Target, a PPM family protein phosphatase from Candidatus Hakubella thermalkaliphila: MRYFALSDRGRVRSHNEDSCYADGRLFMVADGVGGHQAGEVASRTTVAIMSSALRKVVPSEVEEKVREIARTANRKLLDLAQQDQRLRGMATTLSLVLLLDHLAYVASAGDSRVYLLRDRRLQQITRDHSVVAEMQREGQLTEEEARIHPYRSVITNVIGAEGETYIDFFQVQLRKGDQLLLCTDGLNSMLRDQEIEAIMNISGGPQKICRALVEAANRAGGYDNTTVIVIKV

Starting design, an 81-residue minibinder: LREQYEKAFREFEEKFPEYPEIRDLMKELKDQVDNGQLFSFSIIREAFEGAKKSKNKEIFAIVIQHIVLLLAEQGYVKSSF

Modelled complex:
Amino acid sequence: MRYFALSDRGRVRSHNEDSCYADGRLFMVADGVGGHQAGEVASRTTVAIMSSALRKVVPSEVEEKVREIARTANRKLLDLAQQDQRLRGMATTLSLVLLLDHLAYVASAGDSRVYLLRDRRLQQITRDHSVVAEMQREGQLTEEEARIHPYRSVITNVIGAEGETYIDFFQVQLRKGDQLLLCTDGLNSMLRDQEIEAIMNISGGPQKICRALVEAANRAGGYDNTTVIVIKV
Amino acid sequence: LREQYEKAFREFEEKFPEYPEIRDLMKELKDQVDNGQLFSFSIIREAFEGAKKSKNKEIFAIVIQHIVLLLAEQGYVKSSF
């Protein structure tokens, strides 16, 4: 099993507020939000807490542990924001993959994504927590309309908000030849799923694929930070 | 933004008095924002689910507008162009 992680500021943003983690077993991307570079604090802190706490976990405990540690990360962000006015309202998305045996455990809060490539076809595993995704599910928008909608950047769930911490959880049984992609929306806001699929199918290792994905996003505009992790099973 | 989400809330109350459960969720979100509190995304999810169960596109549109304005007031709109 091979992997590579790449995070790029993009062509427009002055800072990179994304964070990522990859150790061959646990993988995360986080897209930080908040003024005064607080988004970077939110994404980095969340990734650090999650990576430390999930270093050792047994399969029967994965979902419970992920939810518990996500609540811990959420509380930490709120505590930091209480101590520093510049951090008030900071939050982050989180998309996570934990590989144990032949299973991928997937968790998500926000509009960062995990995709599966199987039999050369790309499918999104996670469900976006966004206004436009809710409108699409209600039949109000097509995919194309959602991509250009005025509310396309409005997220409906994050780590770092008051109240109950909400995490979607999924489980995928892996097959030889599968690939996984974790990404922040700097990728999928620039590239359609078909374009991502084409790049994921090129010959070569995860590093070549990651570079091609980031380069394509930047060529298409590079308007946001772009973070990708490619895993070849 | 305050005047806008207050108007959306009043419009909902006037047009859809038969949906008090949705109104109460909208009011709770508005009150949290008005009081300077960071509000709960679980209440947002409940409001979305209530609006979907109504099967009324106008209710869904008003609830979405209310939530978007409140999220913008709290700074939860990611930068885009």

The site on the target comprised a helix bearing Val131, Glu134, Met135 and Glu138, a long loop from Tyr151 to Tyr166, and an acidic cluster around Asp31, Asp111 and Asp185. The binder laid helices 3 and 4 against the helix and loop, while its tail carried Lys78 to the acids.

No experiments stand behind these structures and binding outcomes; all are computed predictions. Each binder mutant was made from, and compared with, the best design so far, called the reference.

## Mutant 1: L38F/F81L

With the binder carrying L38F/F81L, affinity was predicted to hold steady. Loop residue 38 moved from target Glu162 to Arg88 and Gly89, while terminal residue 81 left target Tyr223 and only grazed Arg152. Neither original contact appeared essential, and the starting design remained the reference.

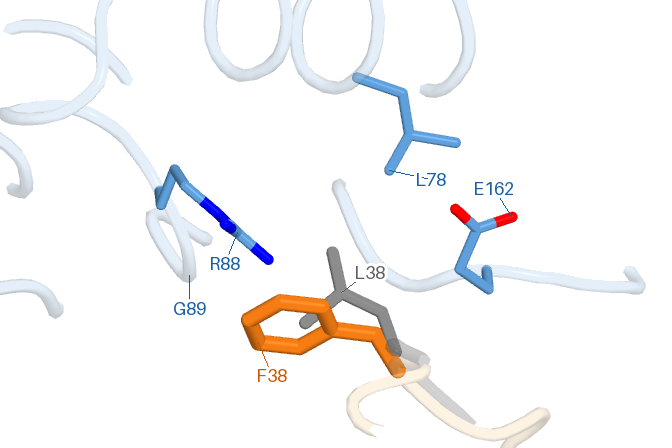
L38F near target Arg88, Gly89 and Glu162, with the old side chain gray, the new one orange and target residues blue. Here and below, any dashes link polar atoms that lie close in one sampled model; the discussion ignores those that don't recur across predictions.

## Mutant 2: F60E/V77L

The F60E/V77L mutant underperformed the reference in predicted binding. Binder Phe60, in helix 4, had rested against target Met135, Glu138 and Gln140, and binder Val77 against target Val154. The mutant could not be placed reliably, so its contacts offered no explanation. Repulsion between the new glutamate and target Glu138 was plausible but not isolated.

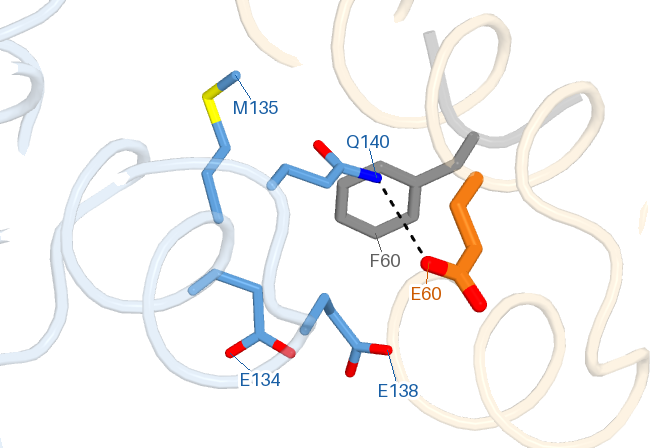
F60E with target Glu134, Met135, Glu138 and Gln140.

## Mutant 3: L71A/F81V

In modelled binding, L71A/F81V left the binder on par with the reference. Shortening residue 71 in helix 4 nearly removed its contact with target Val154, while binder Val81 still met target Tyr223. Neither large side chain seemed to contribute much in this background.

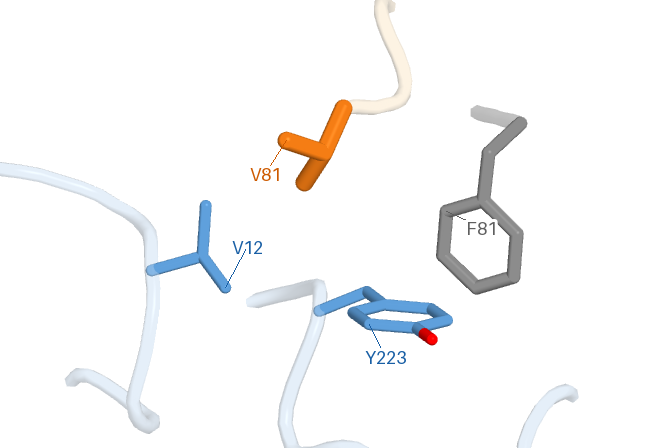
F81V near target Val12 and Tyr223, with the old binder laid onto the new pose.

## Mutant 4: A72I/V77D

In the A72I/V77D mutant, predicted binding was far stronger than in the reference. Binder Ala72, in helix 4, had made no steady contact, whereas isoleucine reached target Tyr151 and Val154. Binder Asp77 lay against that valine as its predecessor had. Elsewhere, binder Ile64 traded target Tyr151 for Met135, and binder Tyr76 gained packing and a backbone-to-backbone hydrogen bond with target Ile155.

Added hydrophobic burial and a better-seated tail could explain the gain, though neither substitution was tested alone. Both were carried forward.

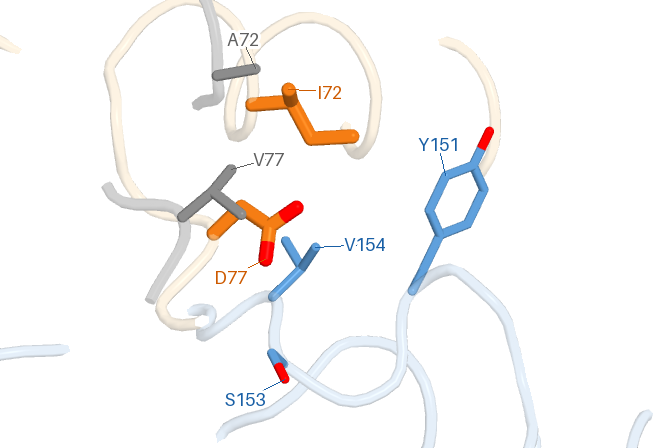
V77D and A72I with target Tyr151, Ser153 and Val154.

## Mutant 5: F48K/Q65H

The call for F48K/Q65H was that predicted binding went sharply down. Binder Phe48, in helix 3, had covered target Glu134 and Thr156; lysine formed a salt bridge with the former but left the latter. In helix 4, residue 65 lost its hydrogen bond to target Tyr151, and binder Ile64 came off target Val131. The new charge pair apparently could not repay these losses.

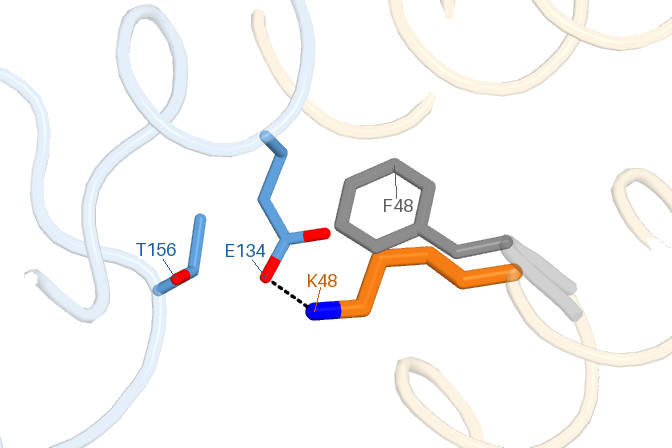
F48K with target Glu134 and Thr156.

## Mutant 6: F41R/K52H

F41R/K52H greatly weakened computed affinity. Binder Phe41, in helix 3, had nestled among target Thr156, Asn157, Val158 and Ala161. Arginine kept part of that packing and hydrogen-bonded to target Asn74, Asn157 and the loop backbone. Further along the helix, residue 52 exchanged a salt bridge with target Glu134 for a hydrogen bond to Glu138. Partly burying a charge, or losing that bridge, may have cost more than the new bonds returned.

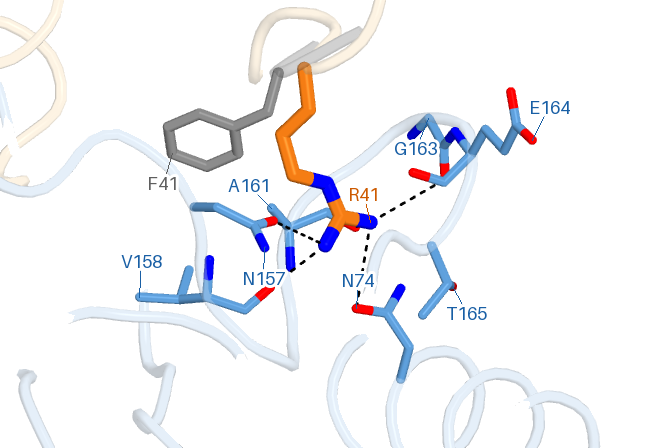
F41R with target Asn74, Asn157, Val158 and Ala161.

## Mutant 7: F41Y/S79N

With F41Y/S79N in the binder, affinity was expected to fall. Binder Tyr41 left target Val158 and Ala161 for His129 and Tyr166, and binder Lys52 lost its salt bridge. In the tail, Asn79 gained a hydrogen bond to target Ser153. The tyrosine hydroxyl may have displaced the ring from its nonpolar seat, although the substitutions were not separated.

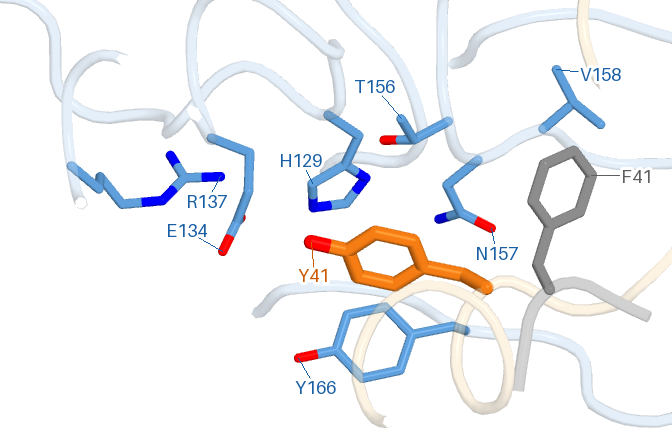
F41Y with target His129, Thr156, Asn157 and Tyr166.

## Mutant 8: V68A

The V68A mutant outperformed the reference in modelled binding. Alanine kept the contacts with target Val131 and Tyr151, while binder Leu71 now also reached target Thr156. The smaller side chain probably let helix 4 settle closer, and alanine also suits a helix better than valine does. V68A was carried forward.

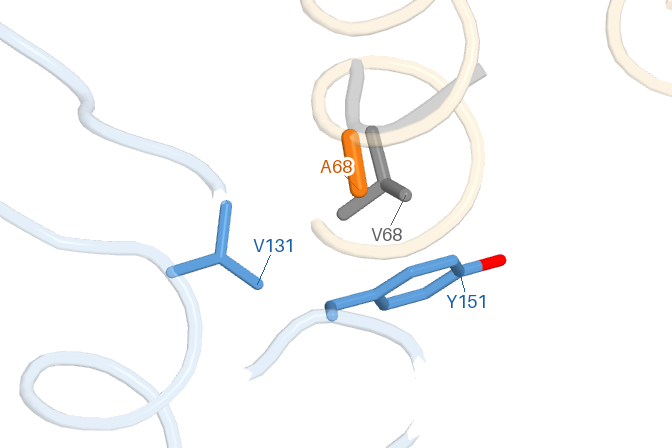
V68A with target Val131 and Tyr151.

## Mutant 9: L71N

In predicted binding, L71N made the binder far inferior to the reference. Asparagine kept target Val154 but lost Thr156. Binder Ile64 also left target Val131, and binder Tyr76 lost its backbone bond to target Ile155. A polar amide probably suited this largely nonpolar patch poorly. Alanine had been tolerated here, but in the starting design, where leucine did not yet reach target Thr156.

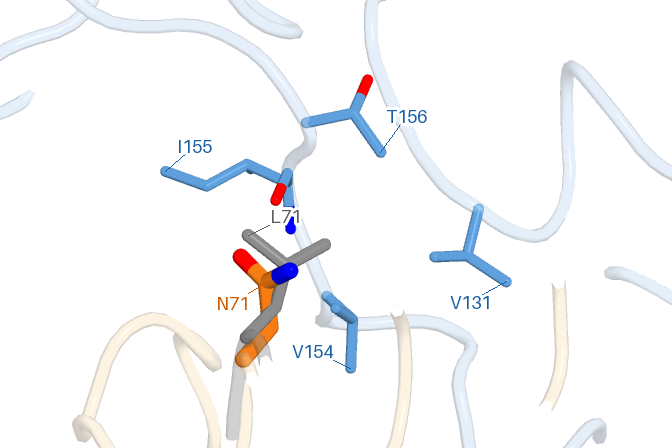
L71N with target Val131, Val154, Ile155 and Thr156.

## Mutant 10: F39N

In the F39N mutant, computed binding was about as strong as in the reference. Binder Phe39 had only brushed target Ala161 and Glu162. Asparagine settled against that glutamate as binder Leu38 left it, suggesting an even trade within the loop. The substitution was not kept.

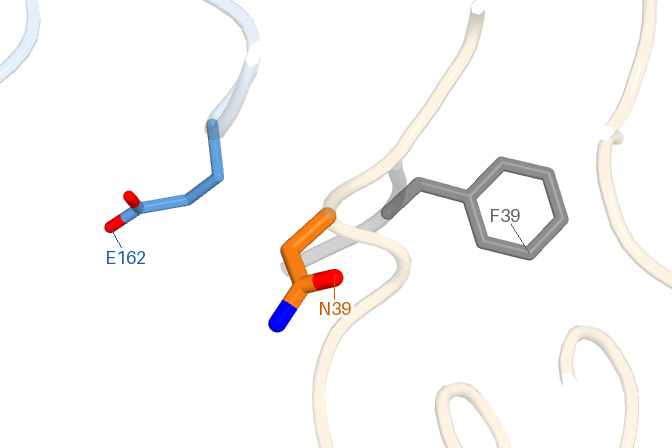
F39N beside target Glu162.

## Mutant 11: F41H/K78I

For F41H/K78I, the prediction was that binding went steeply down. Binder Lys78 had formed salt bridges with target Asp31, Asp111 and Asp185. Isoleucine retained packing with target Val33 and Ile155 and the backbone bond to Ser153, but offered the acids no countercharge. Binder His41 meanwhile lost target Thr156, Val158 and Ala161. Both substitutions probably contributed.

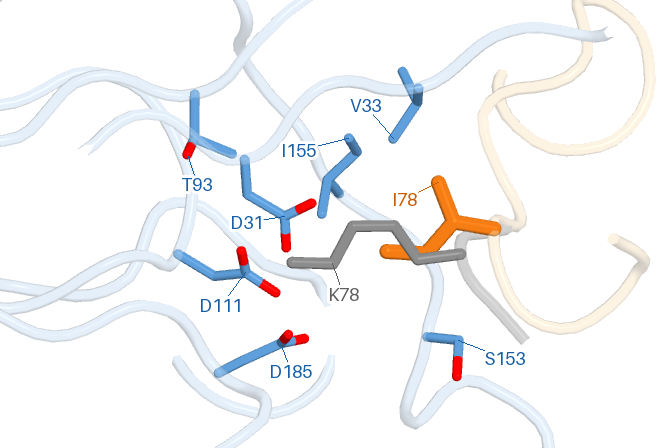
K78I with target Asp31, Val33, Asp111, Ile155 and Asp185.

## Mutant 12: K57R/L71V

K57R/L71V weakened predicted affinity. Binder residue 57 lost its backbone hydrogen bond to target Gln140, and binder Val71 reached target Val154 but not Thr156. As with L71N, the backbone bond between binder Tyr76 and target Ile155 disappeared. That recurrence suggested that leucine's reach helped seat the tail, though K57R may have shared the cost.

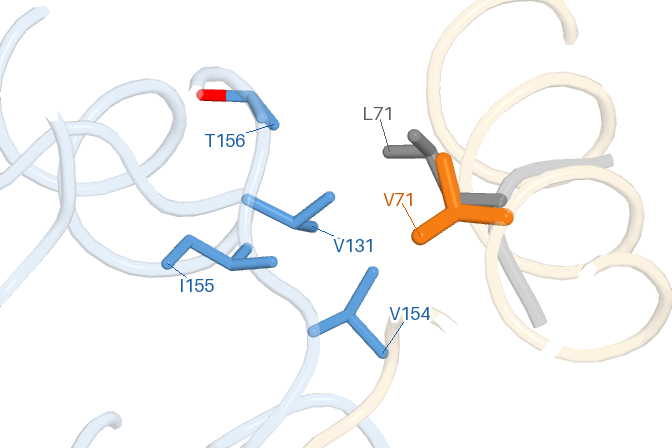
L71V with target Val154, Ile155 and Thr156.

## Mutant 13: F41H/Q65L

When the binder carried F41H/Q65L, its modelled affinity fell. This time binder His41 kept phenylalanine's packing partners and added a hydrogen bond to the backbone of target Thr156. Binder Leu65 leaned on target Tyr151, which glutamine by now only skimmed. The contacts did not explain the decline; histidine's greater polarity was one possibility.

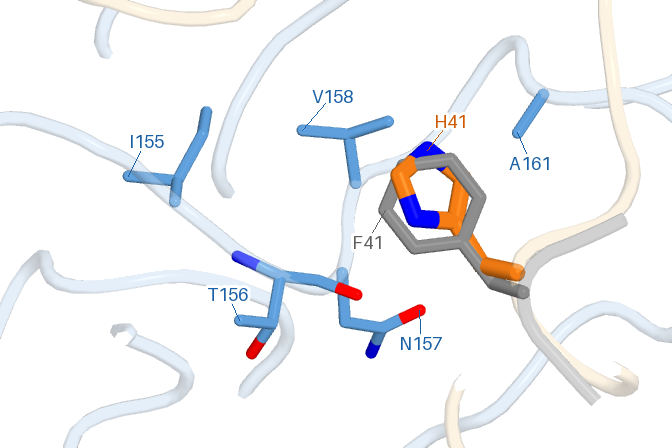
F41H with target Thr156, Asn157, Val158 and Ala161.

## Mutant 14: L38W/F48N

The L38W/F48N mutant paralleled the reference in predicted binding. Binder Trp38 moved from target Glu162 to Arg88 and Gly89, as phenylalanine had. Binder Asn48 replaced aromatic packing with a hydrogen bond to target Glu134. Unless opposing effects cancelled, position 48 did not need a ring. Neither substitution was kept.

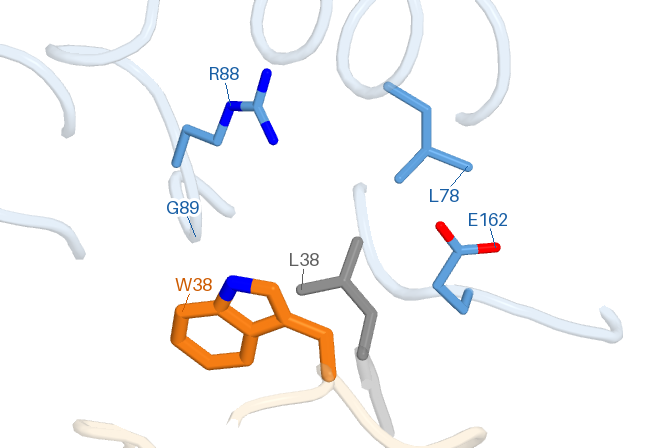
L38W with target Arg88, Gly89 and Glu162.

## Mutant 15: S42H

In computed binding, S42H put the binder level with the reference. Serine, in helix 3, had scarcely reached target Glu164, and histidine only grazed that residue and Gly163. Binder Arg45 gained a salt bridge to target Glu164 without evident benefit, and the reference stood.

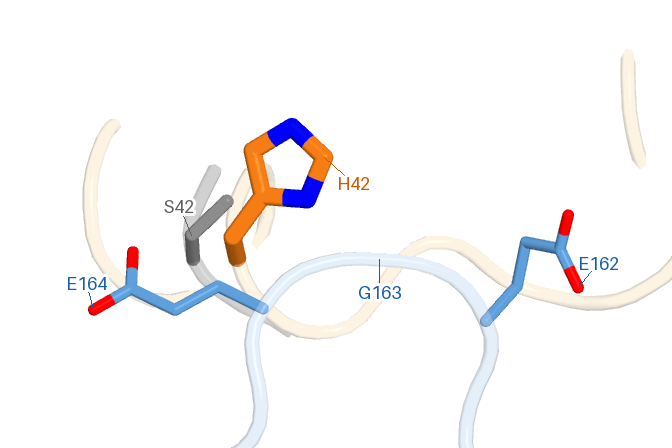
S42H near target Glu162, Gly163 and Glu164.

## Mutant 16: A68I

In the A68I mutant, predicted binding was weaker than in the reference. Isoleucine still touched target Val131 and Tyr151, but binder Leu71 lost target Thr156, reversing the gain seen with V68A. Both branched residues thus trailed alanine, probably because their bulk held helix 4 away from the target.

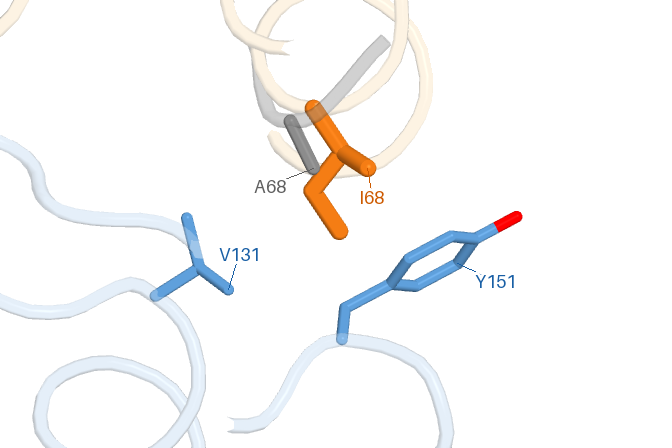
A68I with target Val131 and Tyr151.

## Mutant 17: S42K

The call for S42K was that modelled binding stayed flat. Like serine, lysine made only glancing contact with target Glu164, and it formed no salt bridge. The position seemed too peripheral for a complementary charge to matter, and serine stayed.

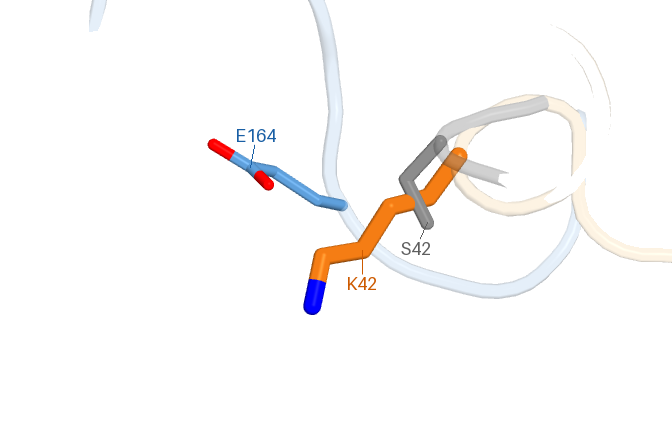
S42K near target Glu164.

## Mutant 18: F48M/F81R

F48M/F81R improved predicted affinity. In the reference, binder Phe81 had rested on target Gly34. Arginine instead formed salt bridges with target Glu17, Asp31 and Asp224 and a hydrogen bond to the Gly32 backbone. It also lay against target Arg13 despite their like charges, bonding to it through its own backbone. Binder Met48 kept target Glu134 but lost Thr156.

Better charge pairing with the acidic cluster was the likelier cause, though neither substitution was isolated. Both were carried forward.

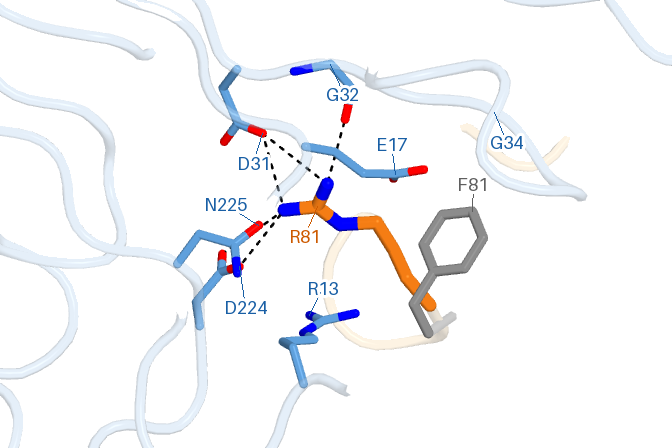
F81R with target Arg13, Glu17, Asp31, Gly32 and Asp224.

## The final design and what the target favored

The best design overall carried F48M/V68A/A72I/V77D/F81R. It was predicted to bind far better than the start, with a confidently modelled interface.

Final sequence: LREQYEKAFREFEEKFPEYPEIRDLMKELKDQVDNGQLFSFSIIREAMEGAKKSKNKEIFAIVIQHIALLLIEQGYDKSSR

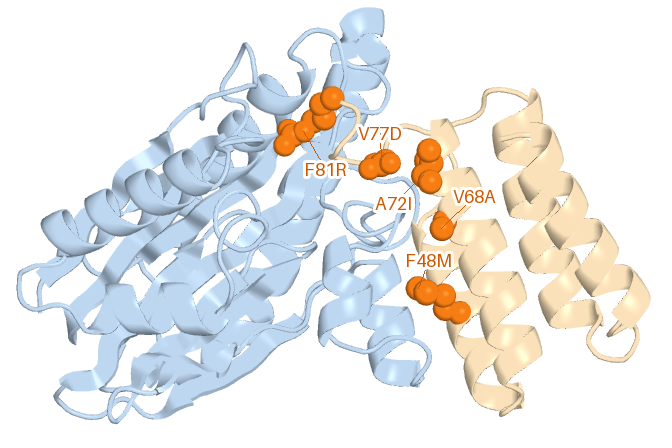
The whole final complex, with the target pale blue, the binder pale orange and side chains that differ from the start as orange spheres.

The predictions favored a binder tail with positive side chains at 78 and 81 facing the target's acids, held by backbone bonds from binder Tyr76 and Lys78 to target Ile155 and Ser153. On binder helix 4, they favored a nonpolar face of graded size: Phe60 and Ile64 against the target helix, a small alanine at 68, and larger leucine and isoleucine at 71 and 72 around target Val154. On binder helix 3, they favored phenylalanine at 41, since every mutant replacing it fared worse, although each carried a second substitution.

Binder positions 38, 39 and 42 appeared tolerant, and 48 accepted methionine or asparagine in paired substitutions. The predictions disfavored branched bulk at 68 and, once helix 4 was closely seated, a polar or shorter residue at 71. With less certainty, they argued against polar groups at 41, lysine at 48, an acid at 60 and loss of the charge at 78. Extra hydrogen bonds or salt bridges did not reliably improve predicted binding when nonpolar packing was lost alongside them.